# A minibinder for a PhoU domain protein

The target is a PhoU domain-containing protein from a Methylococcaceae bacterium.

Target sequence: MNRFNSATHISTHFDKELEEIREKVFAMGDLVAQQLDLAIEAFTNGNVELAMQVLKQDDVIDGYESDIDQKCAATIALRQPTGHDLDLLIAVIKVTTELEGIAAKIEGIADITIKLNNSLPADA

Starting binder: SLRKRILRIKAKLYALLPKARPYLSSDDDDDDVLFGSDVTVTIGDEEYVYPGIPVPPSPENERKLAEVAAIAKDLIHSFKKLLKLDELFERR

Predicted structure:
């Protein structure tokens, strides 16, 4: 019966929750930065297929934002963090919001890439 | 790592801005009119060159290119905010 609750397990679980949230924010940030690189590449090269791939990845970015938001809300509700831990979760929400806004702008670039290349003369 | 990647992305975004408006004048019949000028950006000791994008001139294409330039300016602002938030994100 060594899997019962303990104060050490609760503290370790909270620290793991915070670290997991931080890692998801970095992964989301890396994905958004990669998507911007691809969107700029698609725009500069007129690559409609690449631009369409950028648009398809929006579901993954939305998944990160939704997951992070849910984890932050659950952590606040269950742990009632204060001080530095609360400041971290607030920063996470602000960063995630900004990353989603950047992702929306990336979709705008990809969409314009498609429209520009649909209005160009057919190439050989 | 993140800071350096963001600065490189900003340099690419500057290549999308219409810095060389005389080179993008719509008075020319040339179909190879470039939207943005080549941009050389120095980040640390490294130089990065980003070529302009050739797009046939038309009122519709100029409007779409202006939309991308506006998005690029907004992205530069957003990345500056993200860098500042990343500093708050650090824990020791």
């Amino acid at each position: 019966m060594n899997r019962f609750n303990s104060a050490t397990h609760i503290s370790t679980h909270f620290d793991k929750e915070l670290e997991e949230i931080r890692e998801k924010v970095f992964a989301m940030g890396d994905l958004v930065a990669q998507q911007l690189d691809l969107a700029i590449e698609a725009f500069t090269n007129g690559n409609v297929e690449l631009a369409m791939q950028v648009l398809k990845q929006d579901d993954v970015i939305d998944g990160y934002e939704s997951d992070i938001d849910q984890k932050c809300a659950a952590t606040i509700a269950l742990r009632q963090p204060t001080g530095h831990d609360l400041d971290l979760l607030i920063a996470v929400i602000k960063v995630t919001t900004e990353l989603e806004g950047i992702a929306a702008k990336i979709e705008g670039i990809a969409d314009i890439t498609i429209k520009l290349n649909n209005s160009l003369p057919a190439d050989a | 790592s993140l800071r350096k990647r963001i600065l490189r992305i900003k340099a690419k975004l500057y290549a999308l801005l219409p810095k060389a408006r005389p080179y993008l004048s719509s008075d020319d019949d040339d179909d190879d009119v470039l939207f943005g000028s080549d941009v050389t950006v120095t980040i640390g000791d490294e130089e990065y060159v980003y070529p302009g994008i050739p797009v046939p001139p038309s009122p519709e294409n100029e409007r779409k290119l202006a939309e991308v330039a506006a998005i690029a300016k907004d992205l530069i602002h957003s990345f500056k905010k993200l860098l500042k938030l990343d500093e708050l994100f650090e824990r020791r």

All structures and binding effects here are computed predictions, not measurements.

## The binder's second strand and first helix

Problem: Binder Ile53 rests on target Phe43, while binder Pro56 has no steady contact. Is a variant with Ile53 to Glu and Pro56 to Gln predicted to bind more strongly?

Solution: No, it appears comparable, so the starting design remains the reference. Neither new residue holds a contact, suggesting that Ile53's packing is dispensable.

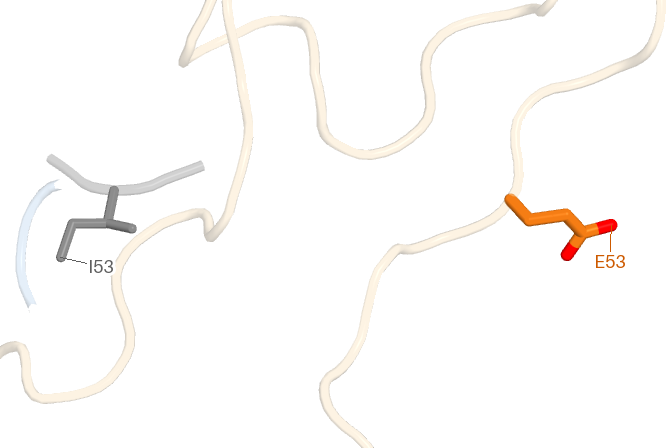
Ile53 to Glu, with the old binder overlaid on the new pose, shows the old side chain in gray and the new in orange; target residues, blue elsewhere, are too distant to draw. Throughout, dashed lines are the polar contacts of just the one model drawn; the text goes by what most predictions agree on, which may be fewer bonds.

Problem: Binder Lys12 forms a salt bridge with target Asp37 and touches Ile40; binder Arg91 has no steady partner. If I introduce Lys12 to Glu and Arg91 to Gly, does predicted binding go down?

Solution: No, it holds steady. Glu12 still touches Ile40 but puts like charge beside Asp37, so the bridge probably contributes little.

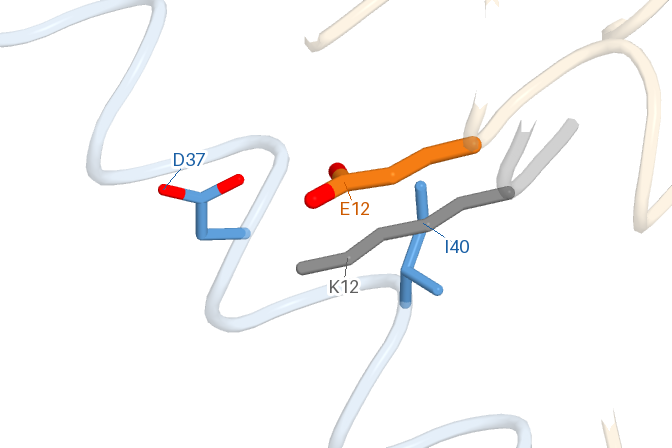
Lys12 to Glu, beside target Asp37 and Ile40.

Problem: Binder Ile9 lies against target Ala33 and Leu36, and binder Val68 against target Phe43 and Ile112. Could Ile9 to Val with Val68 to Ala tighten the hold?

Solution: No, the modelled hold stays similar. Both smaller side chains keep their partners, which may explain the tolerance.

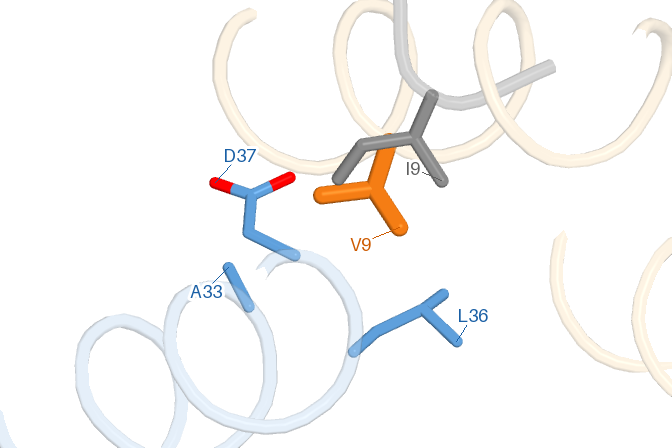
Ile9 to Val, with target Ala33, Leu36 and Asp37.

## Along the third helix

Problem: Is Val68 to Ala alone, at that contact with target Phe43 and Ile112, predicted to strengthen binding?

Solution: No, it appears comparable. Alanine reaches both residues, so a methyl group seems sufficient.

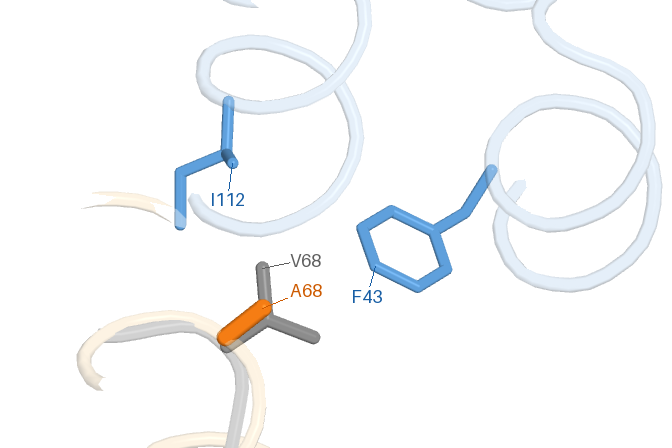
Val68 to Ala, with target Phe43 and Ile112.

Problem: Binder Glu67 only grazes target Ile112. If I combine Glu67 to Gln with Val68 to Ala, does predicted binding drop?

Solution: No, it holds steady. Gln67 is equally peripheral, so its charge seems unimportant. The reference is still the starting design.

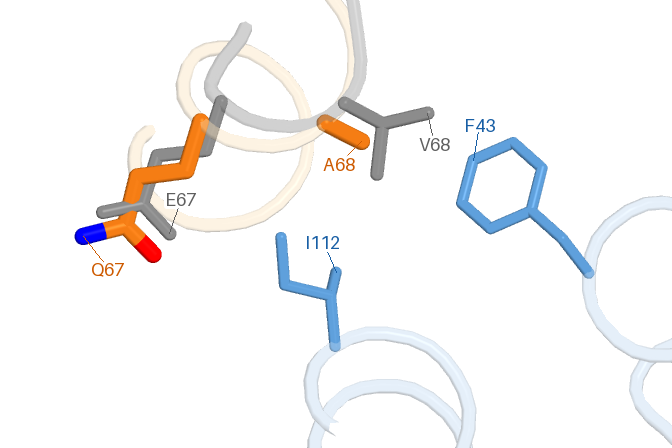
Val68 to Ala and Glu67 to Gln, near target Phe43 and Ile112.

Problem: Binder Lys64 lies against target Lys115 and Leu116. Could Lys64 to Leu give a tighter hold?

Solution: Yes, the predicted hold is tighter, and this variant becomes the reference. Leu64 keeps both partners and adds target Ile112. It probably suits this nonpolar patch better while removing a positive charge beside Lys115.

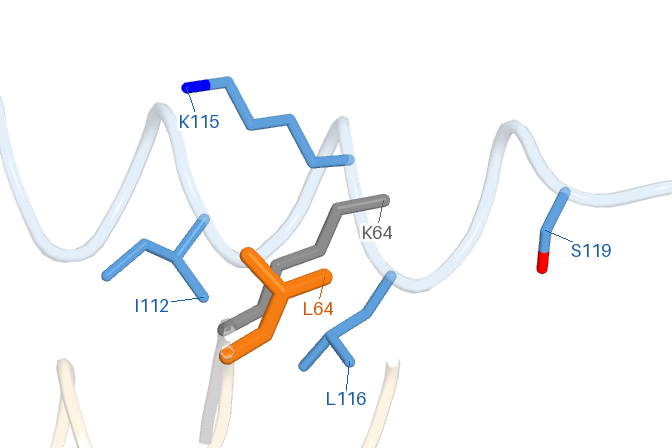
Lys64 to Leu, with target Ile112, Lys115, Leu116 and Ser119.

Problem: Binder Arg63 has no steady contact, while Ile71 sits on target Lys105, Gly108 and Ile109. Is Arg63 to Ala with Ile71 to Glu predicted to bind more strongly?

Solution: No, it appears weaker, and the reference stays. Glu71 loses Gly108 and forms no salt bridge with Lys105. A charge on this largely nonpolar surface is the likely cost, though the substitutions are not separated.

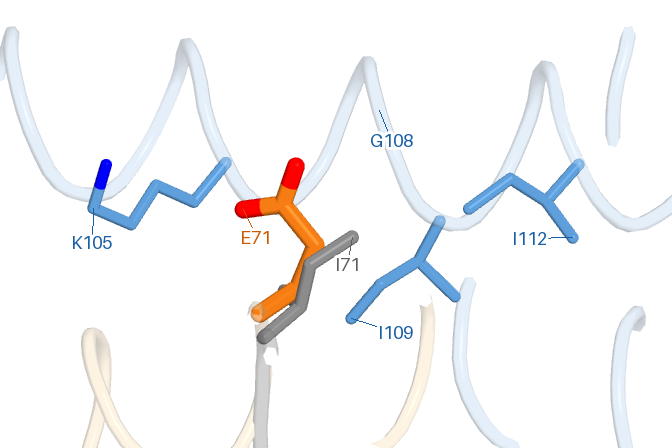
Ile71 to Glu, with target Lys105, Gly108, Ile109 and Ile112.

Problem: Binder Asn61 touches target Leu116, and binder Asp74 touches target Lys105. If I introduce Asn61 to Leu and Asp74 to Ile, does predicted binding go down?

Solution: Yes, it drops, so neither is kept. The pose shifts: Leu61 meets target Phe43, Ile74 meets target Ile102, and binder Leu16 and Ile53 lose Phe43. The new nonpolar groups may favor a poorer overall fit.

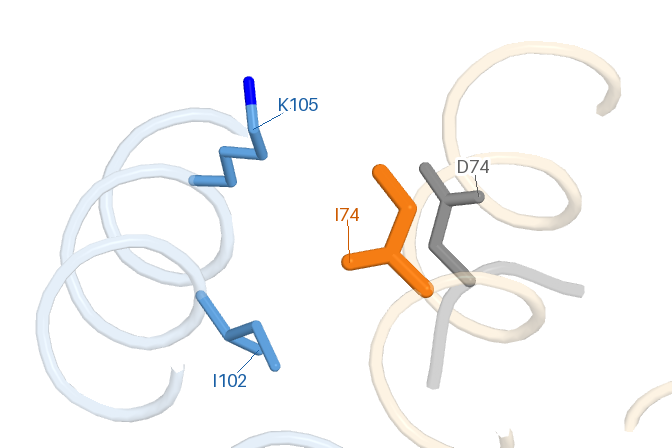
Asp74 to Ile, with the old binder overlaid on the new pose, near target Ile102 and Lys105.

## The first helix and its neighbors

Problem: Binder Leu2 brushes target Gly29, and binder Asp86 brushes target Phe26. Could Leu2 to Phe with Asp86 to Ile tighten the hold?

Solution: Yes, the modelled hold tightens, giving a new reference. Phe2 settles on target Gly29 and Asp30, while Ile86 just reaches target Val95. Glycine leaves room for a ring, but removing Asp86's charge may also help.

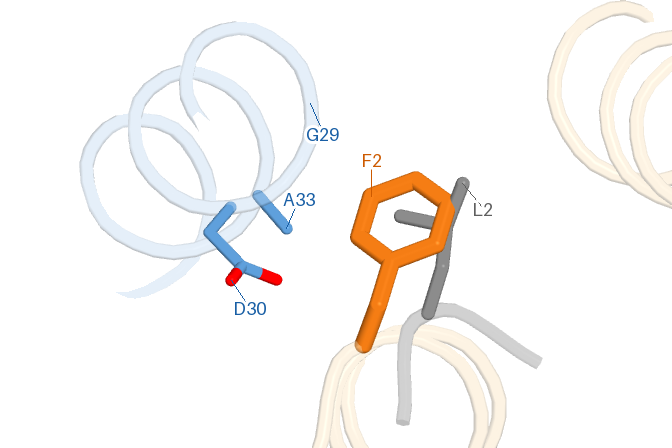
Leu2 to Phe, with target Gly29, Asp30 and Ala33.

Problem: Binder Ile9 contacts target Ala33 and Leu36, and binder Ile71 covers target Lys105, Gly108 and Ile109. Is Ile9 to Ala with Ile71 to Leu predicted to bind more strongly?

Solution: Yes, it appears stronger, and both carry forward. Ala9 nearly loses its partners, while Leu71 keeps its own. Binder Arg5 gains target Asp30, and binder Tyr50 gains target Ile40 and Thr44, perhaps reflecting closer seating. Neither substitution can take sole credit.

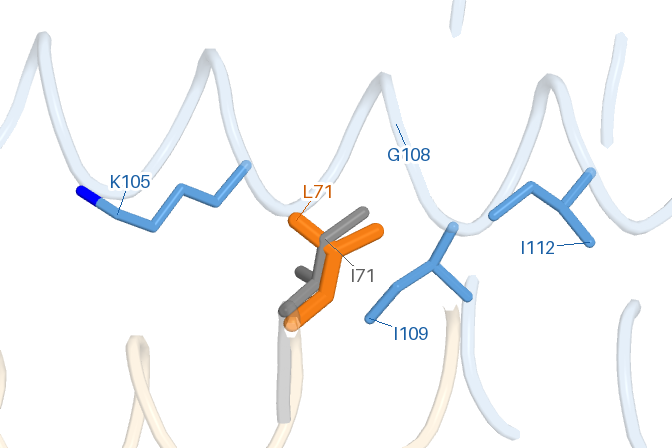
Ile71 to Leu, with target Lys105, Gly108, Ile109 and Ile112.

Problem: Binder Ile6 grazes target Gly29, and binder Ser78 touches target Ile102. If I introduce Ile6 to Met and Ser78 to Asp, does predicted binding go down?

Solution: No, it goes up, and the reference takes both. Met6 lies against Gly29, and Asp78 keeps Ile102 while forming a salt bridge with target Lys105. These gains may outweigh its like charge near target Glu98.

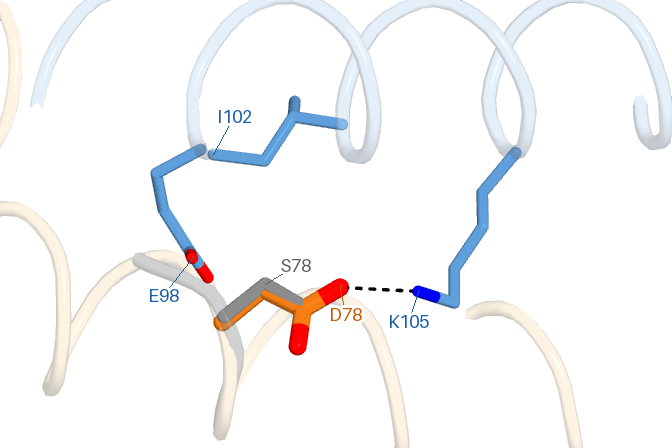
Ser78 to Asp, with target Glu98, Ile102 and Lys105.

Problem: Binder Leu16 rests on target Ile40 and Phe43, and binder Phe79 on target Leu36 and Ile102. Could Leu16 to Tyr with Phe79 to Thr tighten the hold?

Solution: No, the predicted hold loosens, and the reference stays. Tyr16 trades its partners for target Thr44, and Thr79 scarcely reaches its own. Either loss of nonpolar packing could be responsible.

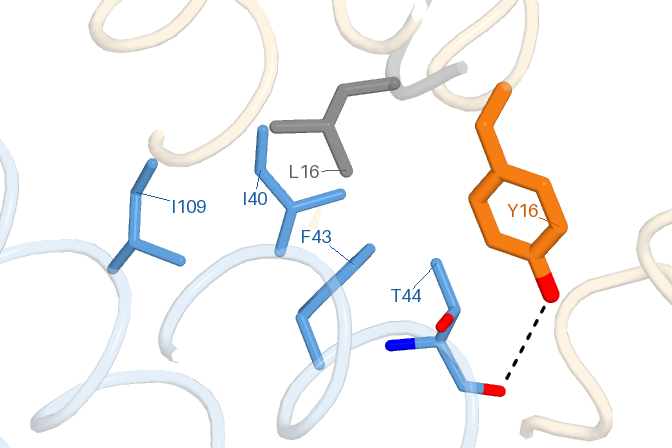
Leu16 to Tyr, with target Ile40, Phe43, Thr44 and Ile109.

Problem: Binder Arg5 now forms a salt bridge with target Asp30; binder Ser37 has no steady contact. Is Arg5 to Phe with Ser37 to Thr predicted to bind more strongly?

Solution: No, it appears weaker and is set aside. Phe5 touches target Ala33 and Asp37, and Thr37 finds no partner. A ring is plausibly a poor exchange for arginine on this acidic stretch.

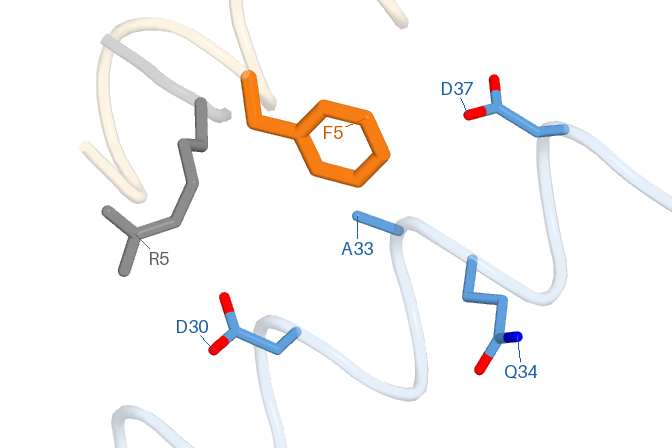
Arg5 to Phe, with target Asp30, Ala33, Gln34 and Asp37.

## The surface around target Ile102

Problem: Binder Asp74 touches target Lys105, and binder Leu75 touches target Ile102 and Lys105. If I introduce Asp74 to Glu and Leu75 to Lys, does predicted binding go down?

Solution: Yes, it drops sharply, and neither is kept. Glu74 gains a salt bridge to Lys105, but binder Asp78 loses its own, and binder Leu82 loses Ile102. Lys75 keeps leucine's partners, probably at the cost of burying a charge beside another lysine.

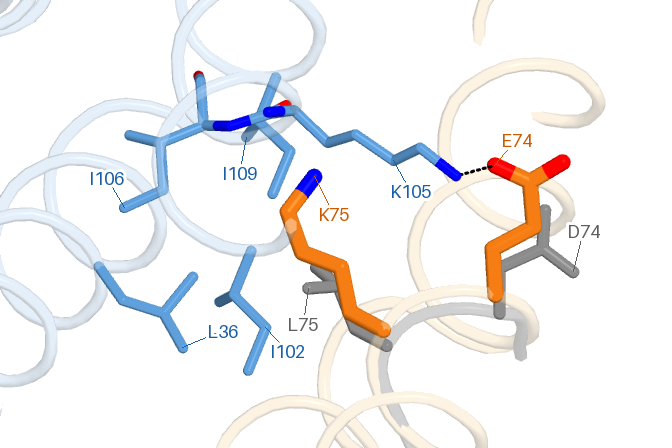
Leu75 to Lys and Asp74 to Glu, with target Leu36, Ile102, Lys105, Ile106 and Ile109.

Problem: Binder Pro51 brushes target Thr44, while binder Asp78 bridges to target Lys105 and touches Ile102 near Glu98. Could Pro51 to Val with Asp78 to Glu tighten the hold?

Solution: Yes, the modelled hold is tighter, making this the reference. Glu78 loses the bridge and remains near like charge, but lies along Glu98, Ile102 and Lys105. Val51 has no steady contact, though neighboring Tyr50 gains target Phe43. Added packing at either site may explain the gain.

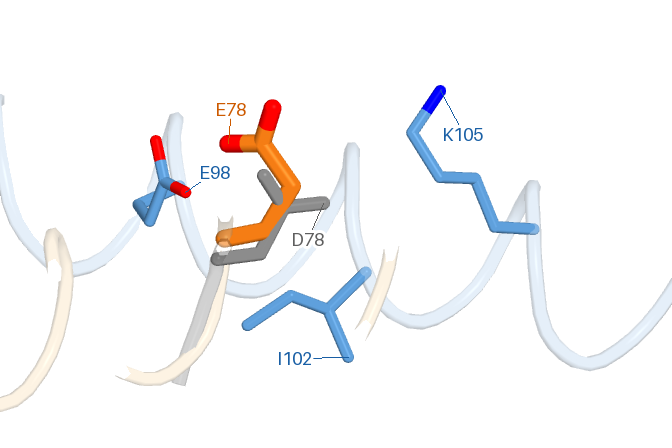
Asp78 to Glu, with target Glu98, Ile102 and Lys105.

Problem: Binder Glu78 spans target Glu98, Ile102 and Lys105, and binder Phe79 covers target Leu36 and Ile102. Is Glu78 to Gln with Phe79 to Asp predicted to bind more strongly?

Solution: No, it appears far weaker, and the reference stands. Gln78 hydrogen-bonds to Glu98 and Lys105, but Asp79 holds no contact. Exchanging a ring for a charge at this nonpolar site likely dominates.

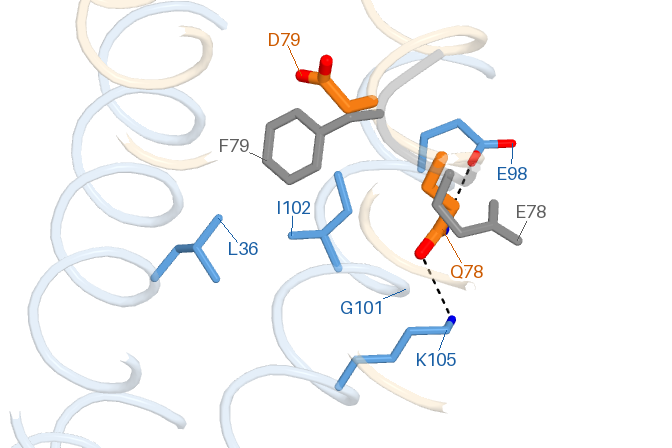
Glu78 to Gln and Phe79 to Asp, with target Leu36, Glu98, Gly101, Ile102 and Lys105.

## What this target wants

The best design carries Phe2, Met6, Ala9, Val51, Leu64, Leu71, Glu78 and Ile86, and is predicted to bind far better than the start.

Final binder: SFRKRMLRAKAKLYALLPKARPYLSSDDDDDDVLFGSDVTVTIGDEEYVYVGIPVPPSPENERLLAEVAALAKDLIHEFKKLLKLIELFERR

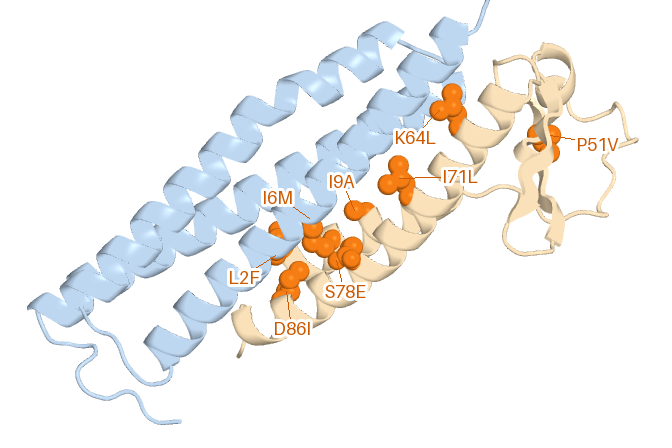
The final complex, with the target pale blue, the binder pale orange and changed side chains as orange spheres.

The predictions favor a nonpolar face along the binder's third helix: Leu64 against target Ile112 and Leu116, Leu71 over target Gly108 and Ile109, and Leu75 and Phe79 around target Ile102. Binder Leu82, Leu85 and Phe89 extend this face, though none is varied. Only Leu64's predicted gain is isolated; the others come in pairs.

On the first helix, they favor Phe2 and Met6 over target Gly29, Arg5 paired with target Asp30, and Leu16 against target Phe43. Binder positions 9 and 68 tolerate small side chains, and position 78 accepts an acid near target Lys105.

They disfavor variants that put charge at binder positions 71, 75 or 79, shrink Phe79, or make both 61 and 74 nonpolar. New salt bridges and hydrogen bonds do not appear to compensate for a disrupted nonpolar face.